User: How does an antibody grip a surface where acidic side chains, hydroxyls and loop backbone lie beside greasy patches? The target is a cupin domain protein from Peptococcaceae.

Target sequence: MIRLIRYIDDIPPAIKSEARTSRLVLSGSDVRCTVLVTDLGANGGRNSLHGHTVDEIIHIVTGKGYAKVGNETVNIKDGSVLYVKANVIHQQVNEASEPMRMFCVFVPSLSDSELATIFTTHHENEGGNK

Starting antibody Fv: VH: QVQLVQSGAEVKKPGSSVKVSCKASGYTLFNSAIHWVRQAPGQGLEWMGVIIPLQGYIDYNQRFKGRVTITADESTSTAYMELSSLRSEDTAVYYCARGDLRRDIIDYWGQGTLVTVSS VL: DIVMTQTPLSLSVTPGQPASISCRSSRSIQNYYGFTLLHWYLQKPGQSPQLLIYKVSNRFIGVPDRFSGSGSGTDFTLKISRVEAEDVGVYYCSQEYLLRVTFGQGTKLEIK

Here is the predicted structure of the unmutated complex.
């Protein structure tokens, strides 16, 4: 059952590390999208170069830095919105002195396998293993 | 047509390493999972690990104590599993298998690669 | 680790008769998101495993409707309504939890 009102900071993190904190806001087999909120650490905090089998919309709630999307690099700041198509490799890098908060929507919903990979720290140490 | 074609049988001495290849065709390796599973003679299936190149994700069965390395090469559509410090107990058929990330299933398997470890 | 226990380990069946294979997990395998990733495979003699049933009860493409899966909690069952000669082989259940996979011991099905 989807709740009408939620406070992001009241949602327990599905994963929390010095590099990032991710919260699962909306998921389930009966919903058409997955919603995550991810905070990247200050002063160069970043996620790995990665992609998903579904489209992703990323709203930069707070933060300043850049994003790699495919072969392009673009500046991002408070209020930036990114649309990342399925299978496109991307990365966000936070250059601000405060955490970068990203509100992420996946359409359609992530599968169990993909969601499981997001909530581990393993791939950040081994990203780019090609 | 989804197909996984593995490298040929190998005979190895204890203490050496083996690297088995798994070439994917008929689908995109990069946005799927590749699992490695082995089967000792007359025995059941034992999961060894998984790689998901799109996610930069790798995980291993800890029973192998760091002896297993799984990699993938997008340019050749080929995954690899390397098992080091071989023992006679590592004699087995090694399979690669595709994980479909959309359906959460392991649906197609390679033909298997027999690795024999003998002195 | 989650242990998957199959019974029986060996099964000899007259053609045309039903067969039933049980798979029991050491604990509930429903994951954090509410999914039960319990699958069934057949390994025919000299061949690689092939998927039969996924997520408890769904037949994979090309699998005859004489195969069915059921179960919940820790107890799962594969049924073959009418065994045919081509069904000979070893049947494995498997579970997936956070991308980690374990298999049952296998059930060898033979025709008598």
């Amino acid at each position: 059952m989807i709740r009408l009102i939620r406070y992001i900071d009241d949602i327990p993190p599905a994963i929390k590390s010095e590099a990032r904190t991710s919260r699962l806001v909306l998921s389930g087999s009966d919903v058409r999208c997955t919603v995550l909120v991810t905070d990247l650490g200050a002063n160069g905090g970043r996620n790995s170069l990665h992609g998903h089998t579904v489209d992703e919309i990323i709203h930069i709630v707070t933060g300043k830095g850049y994003a790699k999307v495919g072969n392009e690099t673009v500046n991002i700041k408070d209020g930036s919105v990114l649309y990342v198509k399925a299978n496109v490799i991307h990365q966000q890098v936070n250059e601000a002195s405060e955490p970068m908060r990203m509100f992420c929507v996946f359409v359609p919903s992530l599968s169990d396998s993909e969601l499981a990979t997001i909530f581990t720290t393993h791939h950040e140490n081994e990203g780019g293993n090609k | 047509q989804v197909q996984l074609v593995q490298s040929g049988a190998e005979v190895k001495k204890p203490g050496s390493s083996v690297k088995v290849s798994c070439k994917a065709s008929g689908y995109t390796l990069f946005n799927s999972a590749i699992h490695w599973v082995r089967q000792a003679p007359g025995q059941g299936l034992e999961w060894m690990g998984v790689i998901i190149p799109l996610q930069g994700y790798i995980d291993y069965n800890q029973r192998f104590k760091g002896r297993v390395t799984i990699t993938a090469d997008e340019s050749t559509s080929t995954a690899y599993m390397e098992l080091s410090s071989l023992r006679s107990e590592d004699t087995a058929v090694y399979y690669c298998a595709r994980g479909d990330l959309r359906r959460d299933i392991i649906d197609y398997w390679g033909q298997g690669t027999l690795v024999t470890v003998s002195s | 680790d989650i242990v998957m226990t199959q019974t029986p380990l060996s099964l000899s069946v007259t053609p045309g008769q039903p067969a039933s294979i049980s798979c029991r997990s050491s604990r509930s395998i429903q994951n954090y998101y509410g999914f039960t990733l319990l699958h069934w495979y057949l390994q025919k003699p000299g061949q690689s495993p092939q998927l039969l049933i996924y997520k408890v009860s769904n037949r994979f493409i090309g699998v005859p409707d004489r195969f069915s899966g059921s179960g919940s909690g820790t107890d799962f069952t594969l049924k073959i309504s009418r065994v045919e000669a081509e069904d000979v082989g070893v049947y494995y259940c498997s579970q997936e939890y956070l991308l980690r996979v374990t298999f049952g011991q296998g059930t060898k099905l033979e025709i008598k």

Reply: It must cover the greasy parts while compensating polar groups for the water they lose. Here the heavy chain meets target loop G51–T53, and both chains meet the helix beginning at D112. Numbering is sequential along each chain. All structures and outcomes are computed predictions, not measurements. Each variant is compared with the reference, the best design so far.

User: What happens with heavy N31T, Y57Q and R102Y?

Reply: Predicted affinity falls sharply. In the reference, heavy N31 hydrogen-bonds to target N87, and heavy Y57 rests on target T117 and T120. Heavy R102, in CDR-H3, forms a salt bridge with target E114 and bonds to T53 and the S109 backbone. The variant has no reliable pose, and no single swap can be blamed.

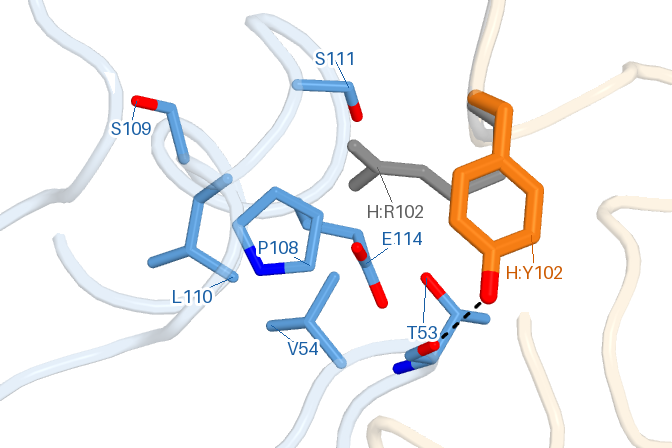
Heavy R102Y near target T53, S109 and E114, with the old side chain gray, the new one orange and target residues blue. Each close-up shows one of several predicted models, with close polar atoms joined by dashes; the discussion ignores those that don't recur across predictions.

User: And heavy L54M, L101I and R102P?

Reply: This variant is predicted to bind worse. Methionine in CDR-H2 keeps the backbone bond to target G51 but loses touch with T53, while isoleucine preserves leucine's contacts. Proline merely rests against target T53, giving up arginine's salt bridge and hydrogen bonds. Two neighbouring bonds to target E114 and S111 also disappear, so a thinner polar network may explain the decline.

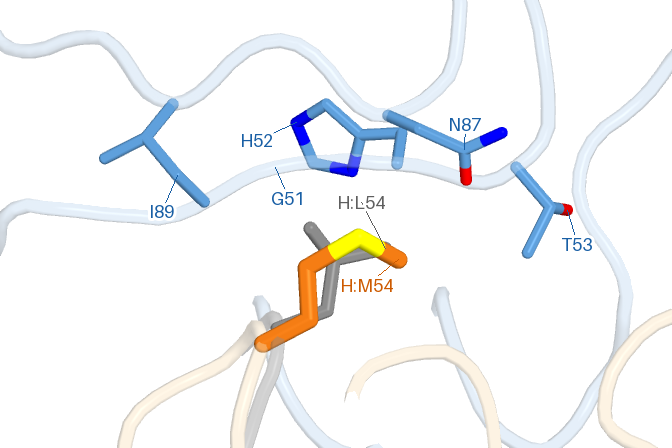
Heavy L54M beside target G51, H52, T53 and N87.

User: What does heavy D104G do?

Reply: Predicted binding is reduced. This CDR-H3 aspartate hydrogen-bonds to target S111 and S113 and to the backbone of D112 and S113, whereas glycine only grazes S113. A carboxylate suits the exposed backbone NH groups at a helix's start, which probably outweighs repulsion from target D112.

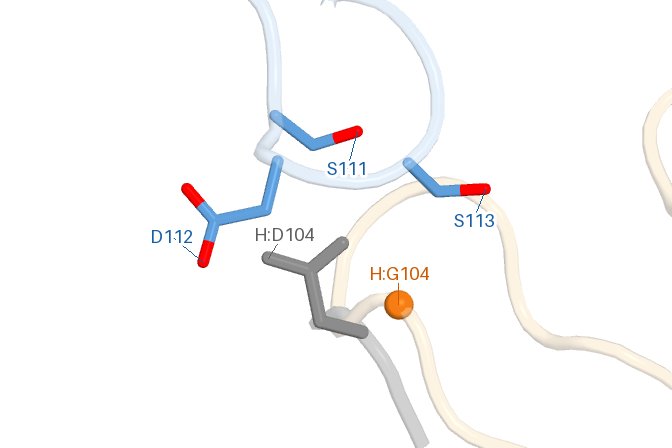
Heavy D104G beside target S111, D112 and S113.

User: What about heavy R102Y alone?

Reply: It is predicted to be very harmful, leaving no dependable pose. Tyrosine cannot replace the salt bridge to target E114. Yet the proline variant also lacks that bridge and still docks, so the bulky ring may be an additional problem.

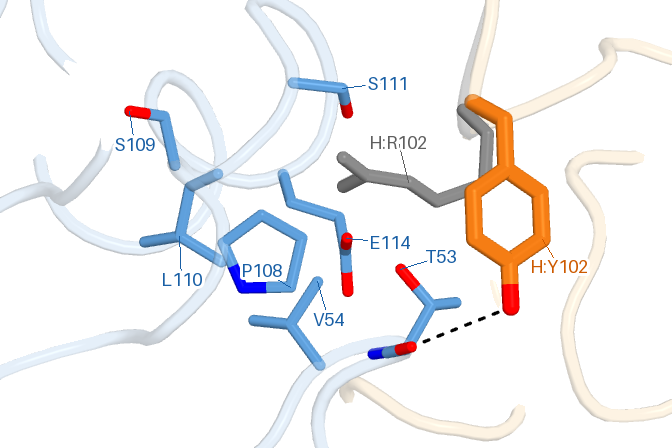
Heavy R102Y near target T53, S109 and E114.

User: How does light Y33F fare?

Reply: Predicted binding is essentially unchanged, and the reference stays. Either ring at this CDR-L1 position lies against target L24, D112, L115 and F119, suggesting that the hydroxyl contributes little.

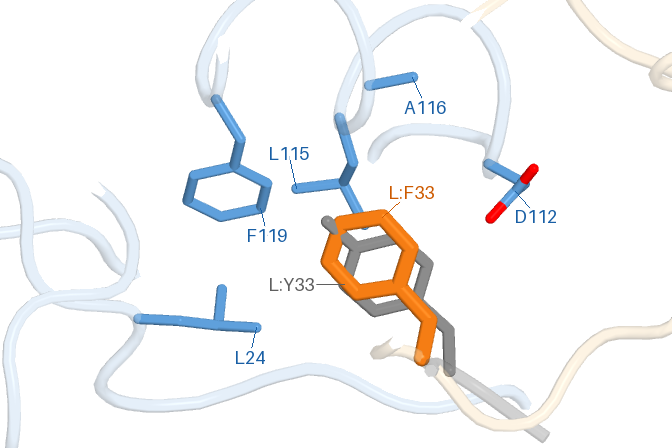
Light Y33F among target L24, D112, L115 and F119.

User: And light Y33Q?

Reply: It is predicted to bind better and becomes the reference. Glutamine gives up the ring's contacts with target L24 and F119, keeps L115, and hydrogen-bonds to D112 and the backbones of G28 and L110. Its amide both donates and accepts, apparently satisfying polar groups that neither ring engages. Neighbouring light Y32 switches from target L24 to F119.

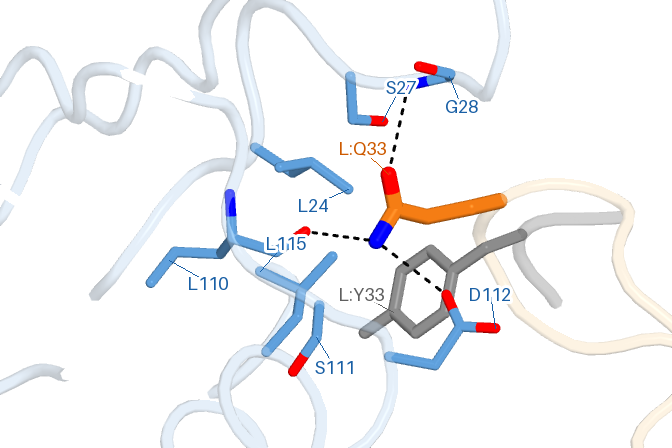
Light Y33Q among target G28, L110, D112 and L115.

User: What comes of heavy Y57N with light Y32D?

Reply: The pair badly underperforms in silico. In the reference, heavy Y57 covers target T117, T120, H122 and H123, and light Y32 meets F119. No trustworthy pose remains. Both swaps remove broad aromatic surfaces, and aspartate adds negative charge near an acidic site, but their effects cannot be separated.

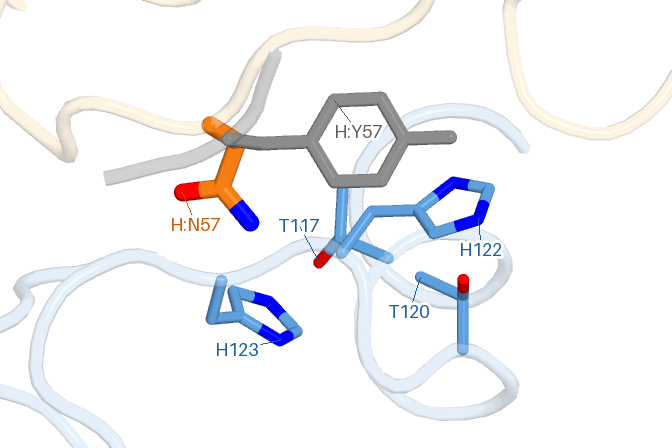
Heavy Y57N, laid onto the earlier design's pose, near target T117, T120, H122 and H123.

User: What about light N31Y?

Reply: Predicted affinity drops steeply. The CDR-L1 asparagine nestles against target D112 and hydrogen-bonds to it, whereas the tyrosine variant finds no convincing pose. The ring is probably too large for that close polar contact.

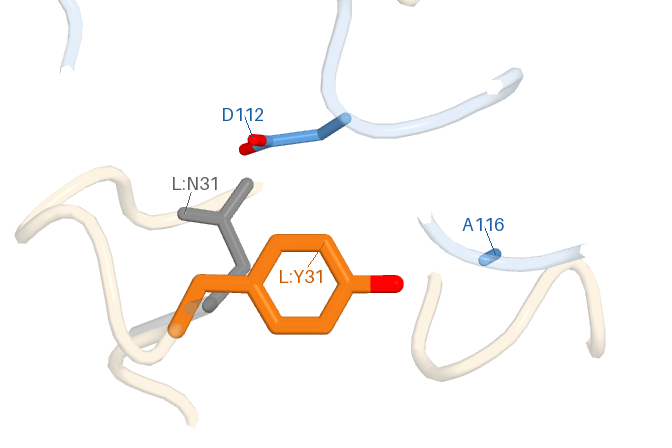
Light N31Y near target D112 and A116.

User: How about heavy R102K with light L99W?

Reply: This variant is predicted to bind far worse, and its placement is uncertain. Lysine retains the charge but may not span target E114 and the S109 backbone as arginine does. Tryptophan may crowd target S113 and A116, where the CDR-L3 leucine sits. Either could be responsible.

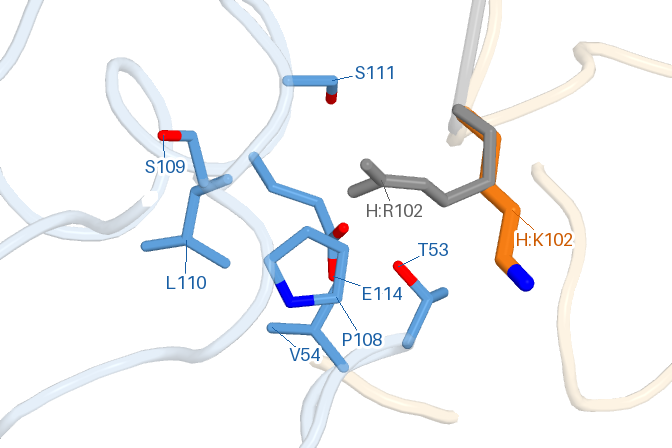
Heavy R102K near target S109 and E114.

User: And heavy Q55H with heavy L101N?

Reply: Predicted binding is greatly reduced. Histidine keeps glutamine's hydrogen bond to target E114 but loses those to T117 and the G51 backbone. Asparagine retains the backbone bond to target S111 but abandons leucine's packing on T53 and E114. That lost nonpolar cover may matter, though neither swap appears alone.

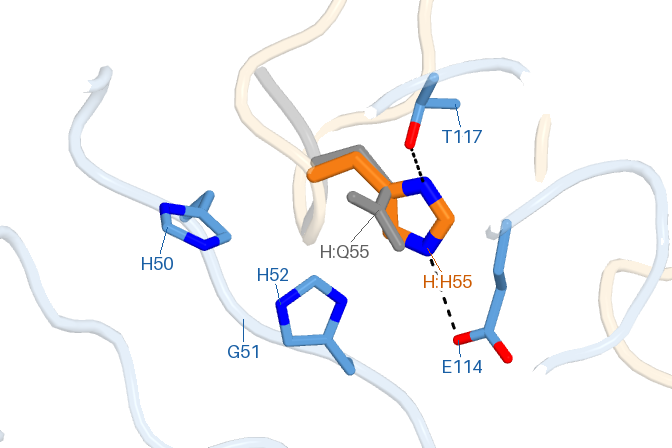
Heavy Q55H beside target G51, E114 and T117.

User: What does light L99I do?

Reply: It is predicted to be harmless but no real gain, so it is not kept. Leucine lies against target S113 and A116, while isoleucine just brushes S113. That packing seems to tolerate some loosening.

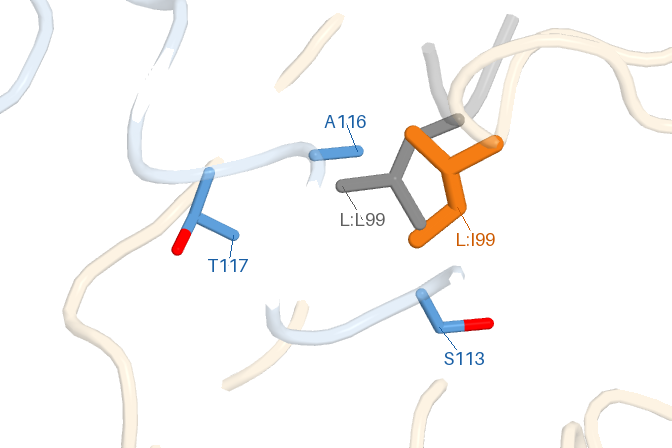
Light L99I near target S113, A116 and T117.

User: What happens with heavy Q55S and light N31T?

Reply: Predicted affinity rises, and both swaps enter the reference. Serine sheds glutamine's hydrogen bonds to target G51, E114 and T117, simply touching T117, so those bonds appear dispensable. Compact threonine preserves the bond to target D112. Nearby, light Y32 regains target L24 and adds a backbone bond to D112, while light Q33 pairs backbones with target S29. A better seated CDR-L1 could explain the gain, but neither swap earns sole credit.

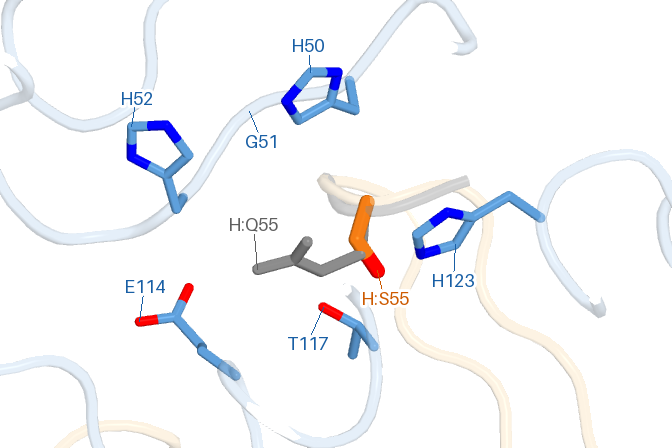
Heavy Q55S beside target G51, E114 and T117.

User: And heavy I34T and I106V with light E96L?

Reply: This variant outperforms the reference in silico and replaces it, carrying all three swaps forward. Neither heavy position touches the target consistently, before or after. In CDR-L3, leucine loses glutamate's hydrogen bond to target S113 and scarcely reaches it. The contacts do not explain the gain, although removing a negative charge near heavy D104 and target D112 might help.

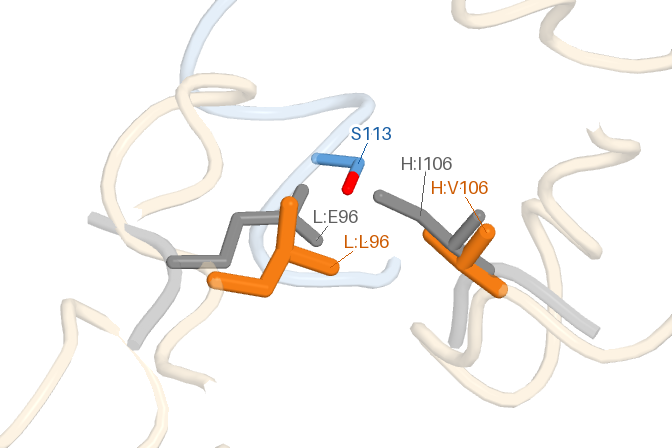
Light E96L and heavy I106V, shown with target S113.

User: What about heavy L101R with light Q33W?

Reply: The combination is predicted to be very harmful. The pose shifts, and arginine gains a bond to target S113 but stops packing on E114. Tryptophan covers target L24, D112, L115, A116 and F119, yet forfeits glutamine's bonds to G28, S29, T34, L110 and D112. Light Y32 also loses contacts. This fits a preference for an amide at light 33, though arginine may share the blame.

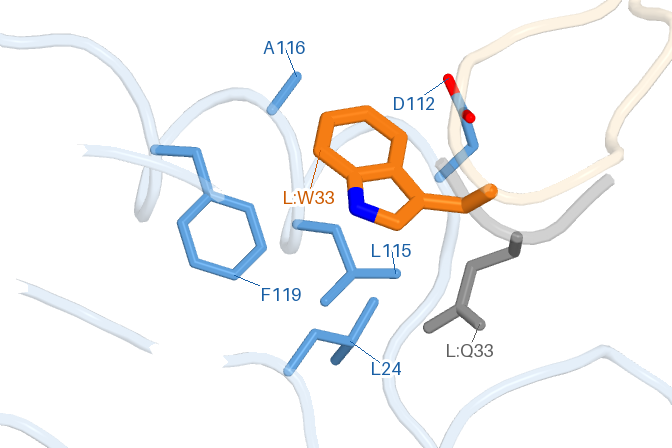
Light Q33W near target L24, D112, L115 and F119, with the old binder laid onto the new pose.

User: Which design comes out best?

Reply: The one carrying heavy I34T, Q55S and I106V with light N31T, Y33Q and E96L. It is predicted to bind far better than the start, with a confidently modelled interface.

Its sequence: VH: QVQLVQSGAEVKKPGSSVKVSCKASGYTLFNSATHWVRQAPGQGLEWMGVIIPLSGYIDYNQRFKGRVTITADESTSTAYMELSSLRSEDTAVYYCARGDLRRDIVDYWGQGTLVTVSS VL: DIVMTQTPLSLSVTPGQPASISCRSSRSIQTYQGFTLLHWYLQKPGQSPQLLIYKVSNRFIGVPDRFSGSGSGTDFTLKISRVEAEDVGVYYCSQLYLLRVTFGQGTKLEIK

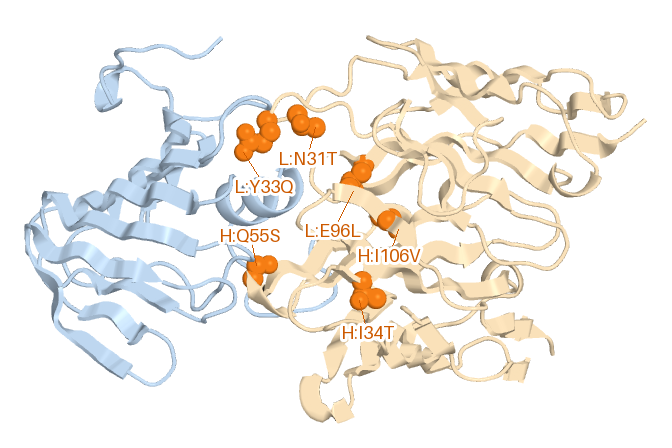
The whole final complex, with the target pale blue, the binder pale orange and side chains that differ from the start as orange spheres.

User: So what does this target want from a binder?

Reply: The predictions favor close polar contacts around target S111–S113: aspartate at heavy 104, a compact hydrogen-bonding residue at light 31, and glutamine at light 33 reaching the surrounding backbone. They also favor keeping arginine at heavy 102, although it shows no steady contact in the final model.

Nonpolar cover comes from heavy L54 and L101 around target T53, heavy Y57 on T117, and light Y32 on L24, L115 and F119, though these positions are varied only alongside others. Heavy 55 can be small, light 96 needs no charge, and light 99 accepts leucine or isoleucine.

The predictions disfavor tyrosine at heavy 102 or light 31, glycine at heavy 104 and, less certainly, tryptophan at light 33 or 99 and polar replacements for heavy L101, heavy Y57 or light Y32.